# Fitting a helical minibinder to a bacterial phosphatase domain

The surface this binder covers has a mixed character: an acidic, polar helix on one side, strands offering backbone hydrogen bonds in the middle, and a hydrophobic patch running toward another helix. It belongs to a tyrosine specific protein phosphatases domain-containing protein from Alphaproteobacteria. All structures and effects on binding described here come from computation, with nothing measured in the lab.

Target sequence: MKPSIYPVVADHPGQLFIMPKPSGEWLQEDMQHYRSLGVDMIISMLETTEANELSLHNENDVCTDNSMKFLNFPITDRGLPDKNEFKELVCIVQSCLTNGEGIAVHCRAGIGRSGMLVCCALAGFIGSASDAIEVVSQARGVTVPDTQEQRMFIESIVQELMT

Starting binder, 80 residues: VSEEIKKLVKEWMKELQKVPGMFKLRLEANEILAKIKKGEGDPEEQIKELIKIVEEIKKKGIKVDVKPLKKLMKAMKKEA

The predicted pose of the binder on its target:
């Protein structure tokens, strides 16, 4: 069974994806699939206890076994991250995309927490937070992110990075 | 590489991901750990690089649990 993964298309060399969590049961197969699509790095927004409950405690290990980089930036479900740390992460993702790398971002559902990072990263290429949100929502097939607070956070981060 | 080294790599990968910020250093360290797990590269150089990364993280005032790294380094030297 192939995992869900949603490419987000904009004017950048690297590929950007938003996705729900990988399967804990089929983690090796999911990682092979992501790699075959050109994913070079996976960013997980899951908290440690959440990842353990979802059978993803070995995600980093399996990811690197499949020649992909791994980074975890935990955010409480439906919550907000630290602004300064999140801006740094957005810049890292944008740099990777400019360099032609494939980046896949997930949380549990691939909507709220992942939506914040993907929208902020994309906005640097599109030039607008609202346009980035629209593009990511269309790609995911549902309104992204989960909450109005998360949407306002995206707008705030994009405003600060554009200055 | 031995199962002990693989286990210690996995422990350090988990601790490394708990470090706030420092994303480039965390990614670099994680890539080194992935190579160690596969038995690729020069153990002496890998140890030097990991120590340097930990020292850079500490210079920023961030606490890092170095016990797993020390155990890994000891195991790598023993098996080198």

The binder meets the target with its first two helices. Each step makes one or two substitutions in the current lead, the best design so far.

## Helix 2 and the hydrophobic patch

Step 1. The binder's Glu31 rests against the target's Lys69 and forms a salt bridge with it. What does Glu31 to Ala do?

Result: Predicted affinity is about the same, and the lead keeps Glu31. Alanine makes no lasting contact, so the bridge appears to add little, as is common for charge pairs that compete with water.

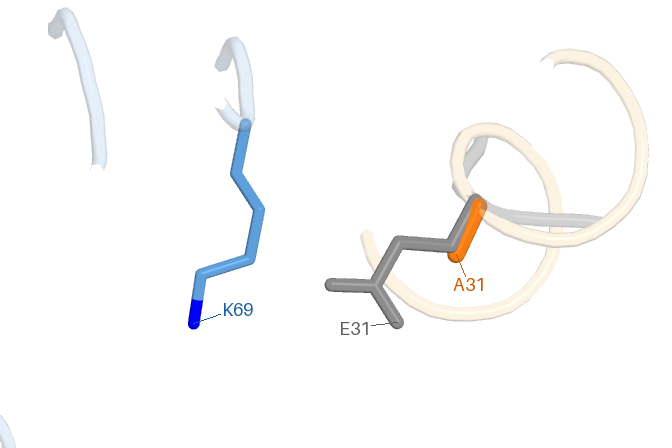
Glu31 to Ala beside the target's Lys69, with the old side chain gray, the new one orange and the target blue. Throughout, dashed lines are the polar contacts of just the one model drawn; a bond that most other predictions lack is treated as absent in the text.

Step 2. The binder's Leu27 nestles against the target's Met41 and Leu71. How does Leu27 to Pro fare?

Result: Predicted affinity falls steeply, and leucine stays. The variant has no reliable placement on the target. Proline lacks the backbone NH a helix needs, so it probably distorts helix 2 as well as removing hydrophobic contact.

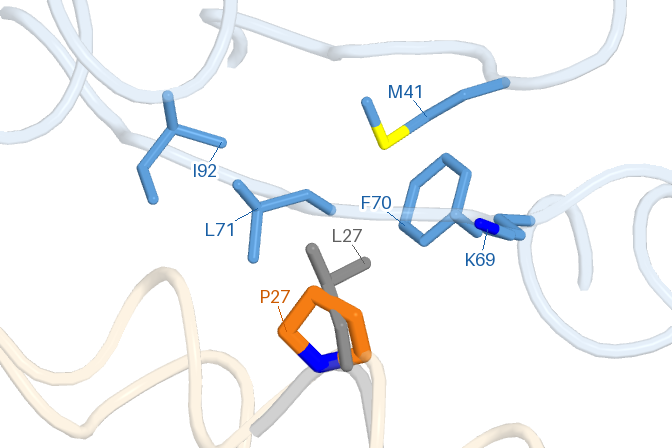
Leu27 to Pro, overlaid on the earlier pose near the target's Met41 and Leu71.

Step 3. What about Leu27 to Met, facing the same hydrophobic pair, together with Lys38 to Tyr? The binder's Lys38 only grazes the target's Thr64, Asp65 and Ser67.

Result: The pair is dropped after a large fall in predicted affinity, with no clear binding mode. Flexible methionine may fit less snugly than leucine, or tyrosine may suit its polar neighbors poorly; the effects cannot be separated.

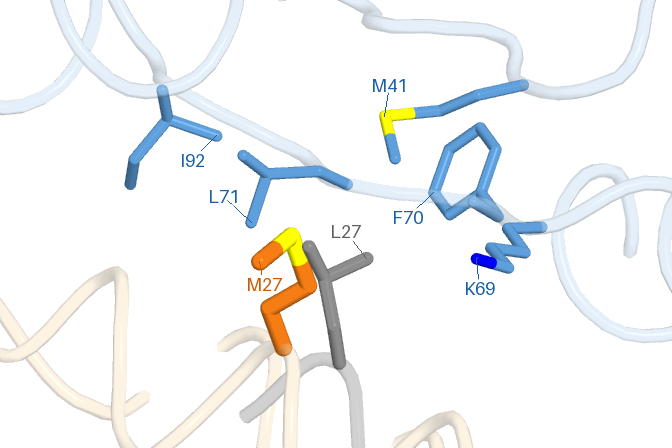
Leu27 to Met near the target's Met41, Leu71 and Ile92.

Step 4. The binder's Phe23 lies against the target's Leu71, Phe73, Glu88, Leu89 and Ile92. What follows from Phe23 to Ser?

Result: Predicted affinity rises, making this the current lead. Serine only brushes those residues, but the binder's Asn30 gains a hydrogen bond to the backbone of the target's Phe70. Removing the ring may let helix 2 settle better against the strand. A side chain that touches a lot is not necessarily helping.

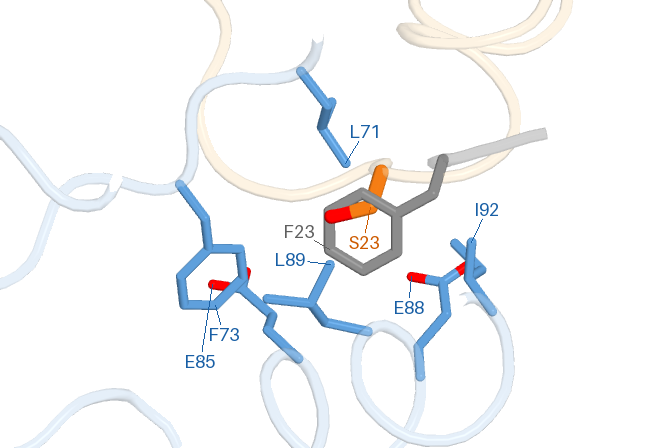
Phe23 to Ser among the target's Leu71, Phe73, Glu88, Leu89 and Ile92.

## The central strand and the acidic helix

Step 5. The binder's Gln17 leans on the target's Asn72, while Glu31 still pairs with the target's Lys69. What happens with Gln17 to His plus Glu31 to Ala?

Result: Predicted affinity falls sharply, and neither is kept. The complex becomes uncertain. Since Ala31 was tolerated in the starting design, suspicion rests on the stiffer histidine, although it is not tested alone.

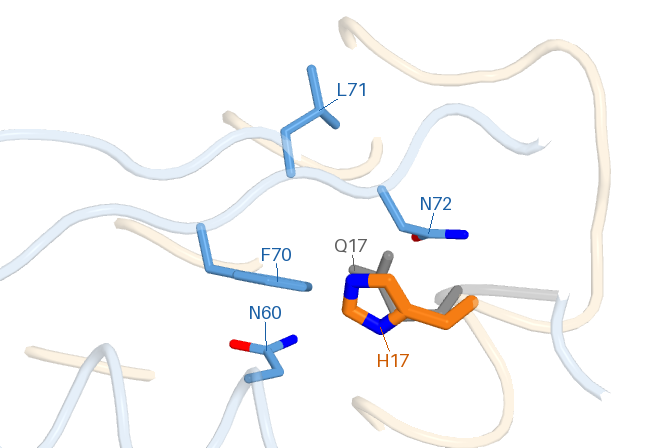
Gln17 to His, overlaid on the earlier pose near the target's Asn60, Phe70 and Asn72.

Step 6. The binder's Arg26 lies along the target's Leu71 and hydrogen bonds to both backbone and side chain of Asn72, the residue Gln17 touches. How do Gln17 to Glu and Arg26 to Tyr do together?

Result: Predicted affinity falls far below that of the lead, which stands. No dependable pose emerges. Tyrosine is unlikely to reproduce arginine's hydrogen bonds, and glutamate brings negative charge toward an acidic surface; either could be responsible.

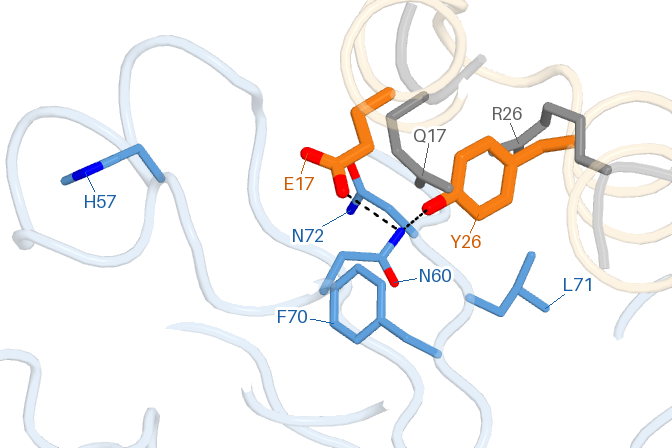
Arg26 to Tyr and Gln17 to Glu near the target's Asn60, Leu71 and Asn72.

Step 7. In the current lead, Lys38 hydrogen bonds to the target's Ser67 and the backbone of Thr64. What comes of Lys38 to Leu combined with Arg26 to Met, opposite the target's Leu71 and Asn72?

Result: A large fall in predicted affinity rules out the pair, and the binder's position is unresolved. Both substitutions remove a positive charge and side-chain hydrogen bond donors, a plausible cost at either site.

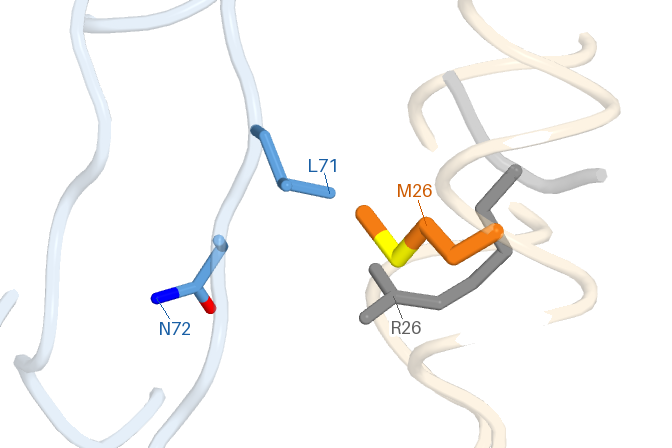
Arg26 to Met beside the target's Leu71 and Asn72.

Step 8. The binder's Lys37 forms salt bridges with the target's Asp61 and Asp65, and hydrogen bonds to Thr64 and the Asp61 backbone. What is the effect of Lys37 to Val?

Result: Predicted affinity falls heavily, so lysine remains. The variant finds no convincing fit. Short, uncharged valine presumably cannot replace a long side chain that delivers positive charge to the acidic helix.

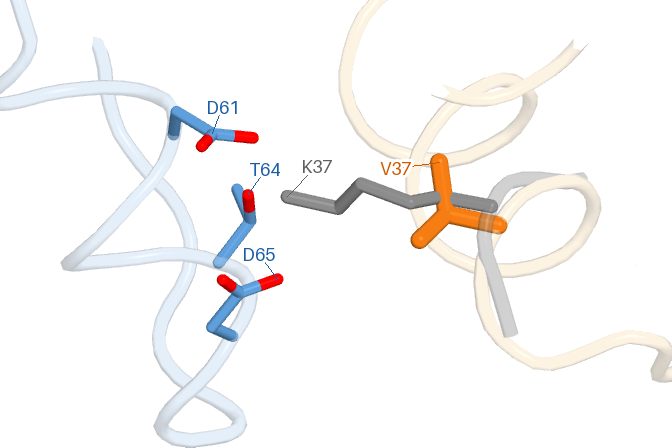
Lys37 to Val, overlaid on the earlier pose by the target's Asp61, Thr64 and Asp65.

Step 9. What does Arg26 to Trp do on its own, where the binder's arginine engages the target's Leu71 and Asn72?

Result: The fall in predicted affinity is large, and Arg26 is retained. There is no trustworthy pose to inspect. Tryptophan, tyrosine and methionine all offer hydrophobic surface but lack arginine's charged, hydrogen-bonding tip, which suggests that the tip matters.

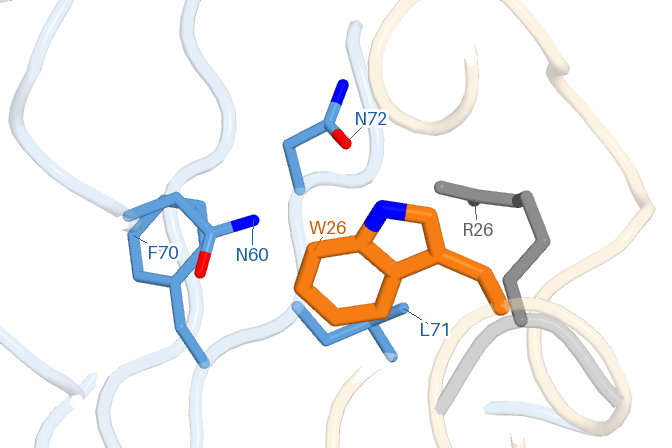
Arg26 to Trp, overlaid on the earlier pose near the target's Phe70, Leu71 and Asn72.

Step 10. The binder's Leu27 still meets the target's Met41 and Leu71. How does Leu27 to Gln compare?

Result: Leucine stays, as predicted affinity falls sharply and the binding mode becomes unclear. Glutamine is comfortable in helices, so the likely problem here is a polar amide facing hydrophobic partners.

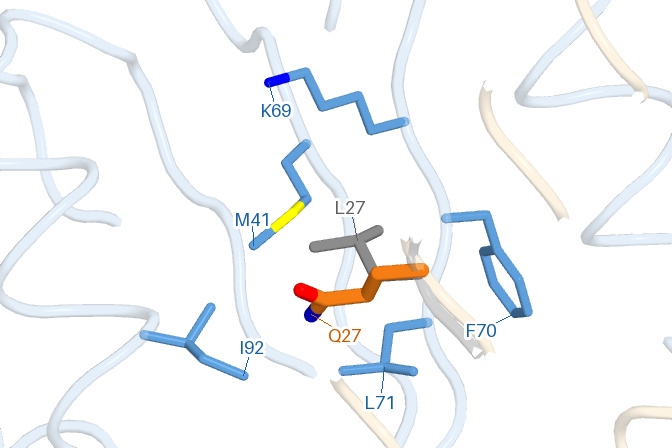
Leu27 to Gln, overlaid on the earlier pose near the target's Met41 and Leu71.

## Helix 1 and the connecting loop

Step 11. Gly21, in the loop between the binder's first two helices, makes glancing contact with the target's Glu85. What does Gly21 to Lys bring?

Result: Predicted affinity falls a long way, and glycine is kept. The binder cannot be placed with confidence. So faint a contact does not explain this; the loop may need backbone angles or tight clearance that glycine allows.

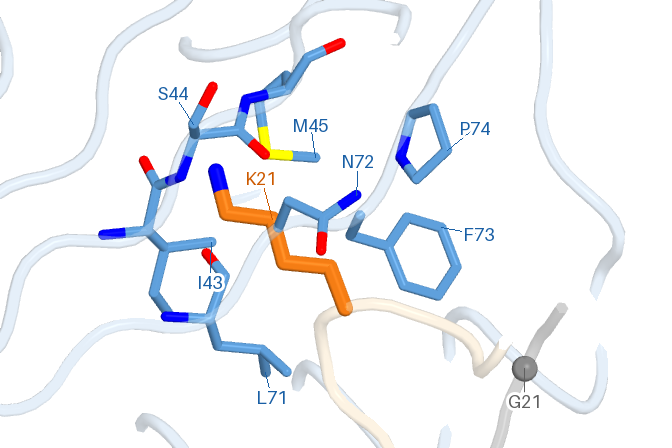
Gly21 to Lys, overlaid on the earlier pose near the target's Met45, Phe73 and Pro74.

Step 12. On binder helix 1, Lys10 touches the target's Asp61 and forms a salt bridge with it, while Pro20 in the loop has no stable target contact. What happens with Lys10 to Arg and Pro20 to His?

Result: Predicted affinity rises, and both join the current lead. Arg10 preserves the contact and bridge, and His20 skims the target's Pro74 and Glu85. The backbones of the binder's Gln17 and Lys24 gain hydrogen bonds to the target's Asn72 and Glu88, respectively. The loop region may have reseated, but neither substitution can take sole credit.

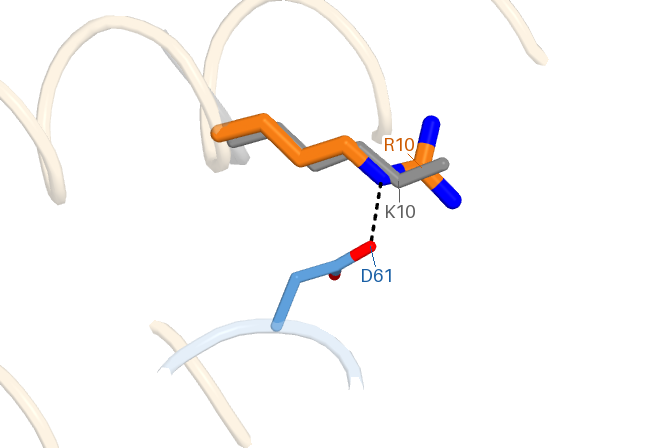
Lys10 to Arg beside the target's Asp61.

## Behind the interface

Step 13. Pro68 sits in binder helix 4, with no persistent target contact. How does the design respond to Pro68 to Ala?

Result: A rise in predicted affinity carries Ala68 into the current lead. It has no stable contact either. Elsewhere, the binder's Met13 loses touch with the target's Asn60, and the hydrogen bond from the Lys24 backbone to the target's Glu88 disappears. The contacts do not explain the gain; replacing a helical proline may steady the binder's fold.

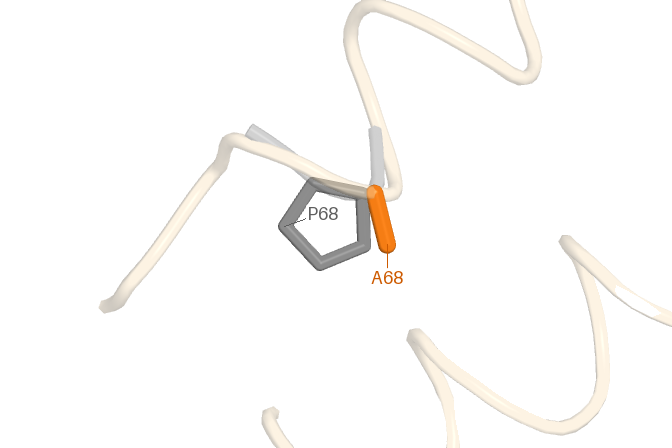
Pro68 to Ala, with no target residue close enough to be drawn.

## Across the face of helices 1 and 2

Step 14. The binder's Arg10 now rests against the target's Asp61 without a steady salt bridge. What does Arg10 to Gln change?

Result: Predicted affinity falls, and arginine stays. Gln10 touches Asp61 and even hydrogen bonds to it, but the target's Asn72 loses its contacts with the binder's Gln17 and its side-chain hydrogen bond with Arg26. Arginine's charge or reach may help keep the binder aligned with the strand.

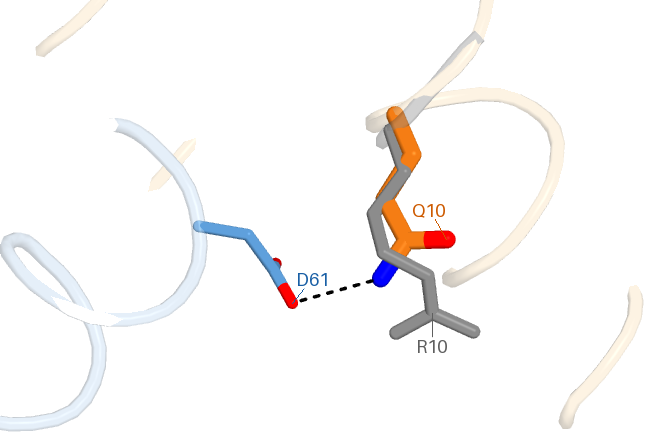
Arg10 to Gln beside the target's Asp61.

Step 15. In this lead, Leu27 sits mainly against the target's Met41. How does Leu27 to Pro fare in this setting?

Result: Predicted affinity again falls steeply, leaving the lead unchanged. As in step 2, no reliable complex forms in the model, consistent with proline disturbing the main binding helix.

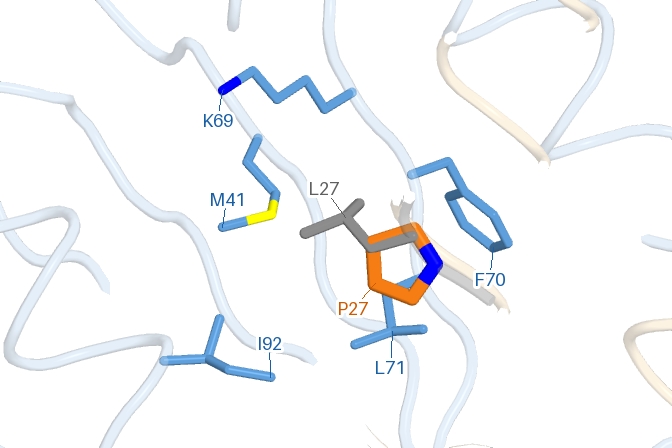
Leu27 to Pro, overlaid on the earlier pose near the target's Met41, Lys69 and Leu71.

Step 16. The binder's Asn30 hydrogen bonds to the target's Asn60 and the Phe70 backbone, while Arg10 meets the target's Asp61. What comes of Arg10 to Asn with Asn30 to His?

Result: Both are discarded after a large fall in predicted affinity, with the pose left in doubt. Asn10 gives up charge and reach, as Gln10 did, and histidine may be too bulky to link the target's helix and strand. Their shares of the loss are unknown.

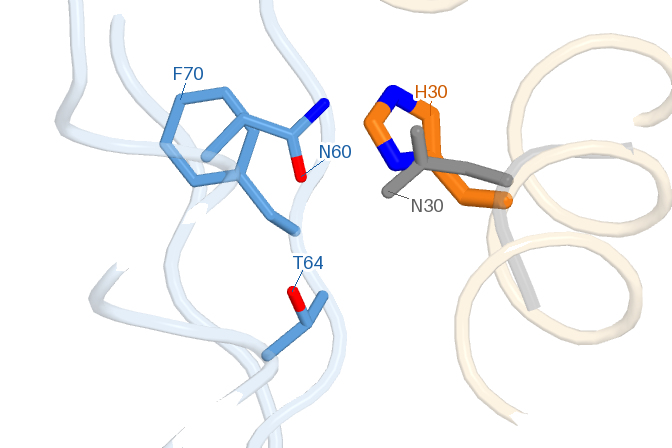
Asn30 to His, overlaid on the earlier pose near the target's Asn60, Thr64 and Phe70.

Step 17. Lys14, on binder helix 1, lightly brushes the target's loop residues His57 and Asn58. What is the effect of Lys14 to Leu?

Result: Predicted affinity falls sharply, and lysine is retained. The variant has no well-defined placement, which those light contacts hardly account for. Leucine may suit this polar rim poorly, or the lost charge may matter near the acidic helix.

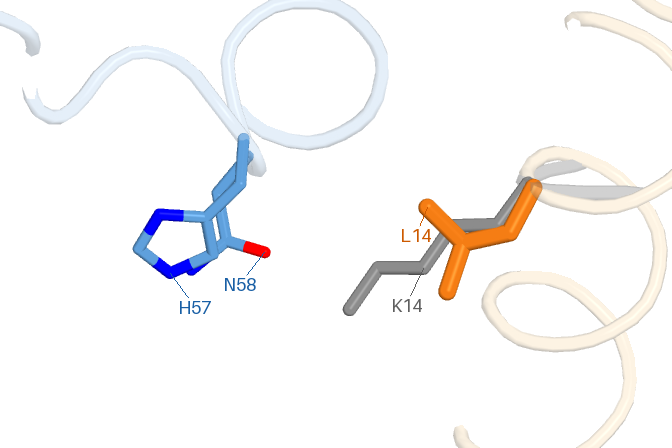
Lys14 to Leu, overlaid on the earlier pose near the target's His57 and Asn58.

## The interface as a whole

The best design is the lead from step 13, carrying Lys10 to Arg, Pro20 to His, Phe23 to Ser and Pro68 to Ala. Its predicted affinity is far above that of the start, and its interface is modelled with confidence.

Final binder: VSEEIKKLVREWMKELQKVHGMSKLRLEANEILAKIKKGEGDPEEQIKELIKIVEEIKKKGIKVDVKALKKLMKAMKKEA

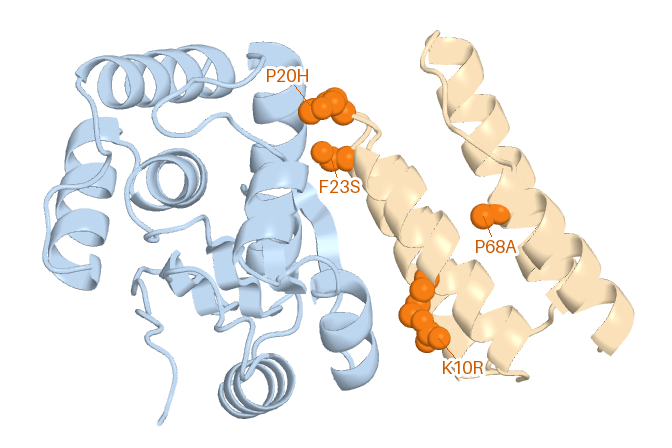
The final complex, with the target pale blue, the binder pale orange and side chains that differ from the start as orange spheres.

The predictions favor long, positive side chains facing the target's acidic helix: Lys37 against Asp61, Thr64 and Asp65, and Arg10 against Asp61. Along the central strand they favor hydrogen bonders, with the binder's Arg26 engaging Asn72, its Gln17 linking Asn60 and Asn72, and its Asn30 linking Asn60 and the Phe70 backbone. The case for Gln17 and Asn30 is less direct, since they change only in paired substitutions.

Among the other binder positions, the predictions favor hydrophobic leucine at 27, against the target's Met41, and small serine over phenylalanine at 23. Ala34 touches the target's Thr64 but is untested, while the Glu31 salt bridge looks dispensable, at least in the starting design.

They argue against proline or glutamine at 27, hydrophobic replacements for Lys14, Arg26 or Lys37, and lysine in place of Gly21. They also prefer alanine to proline in helix 4, which suggests that the fold behind the contacts deserves attention too.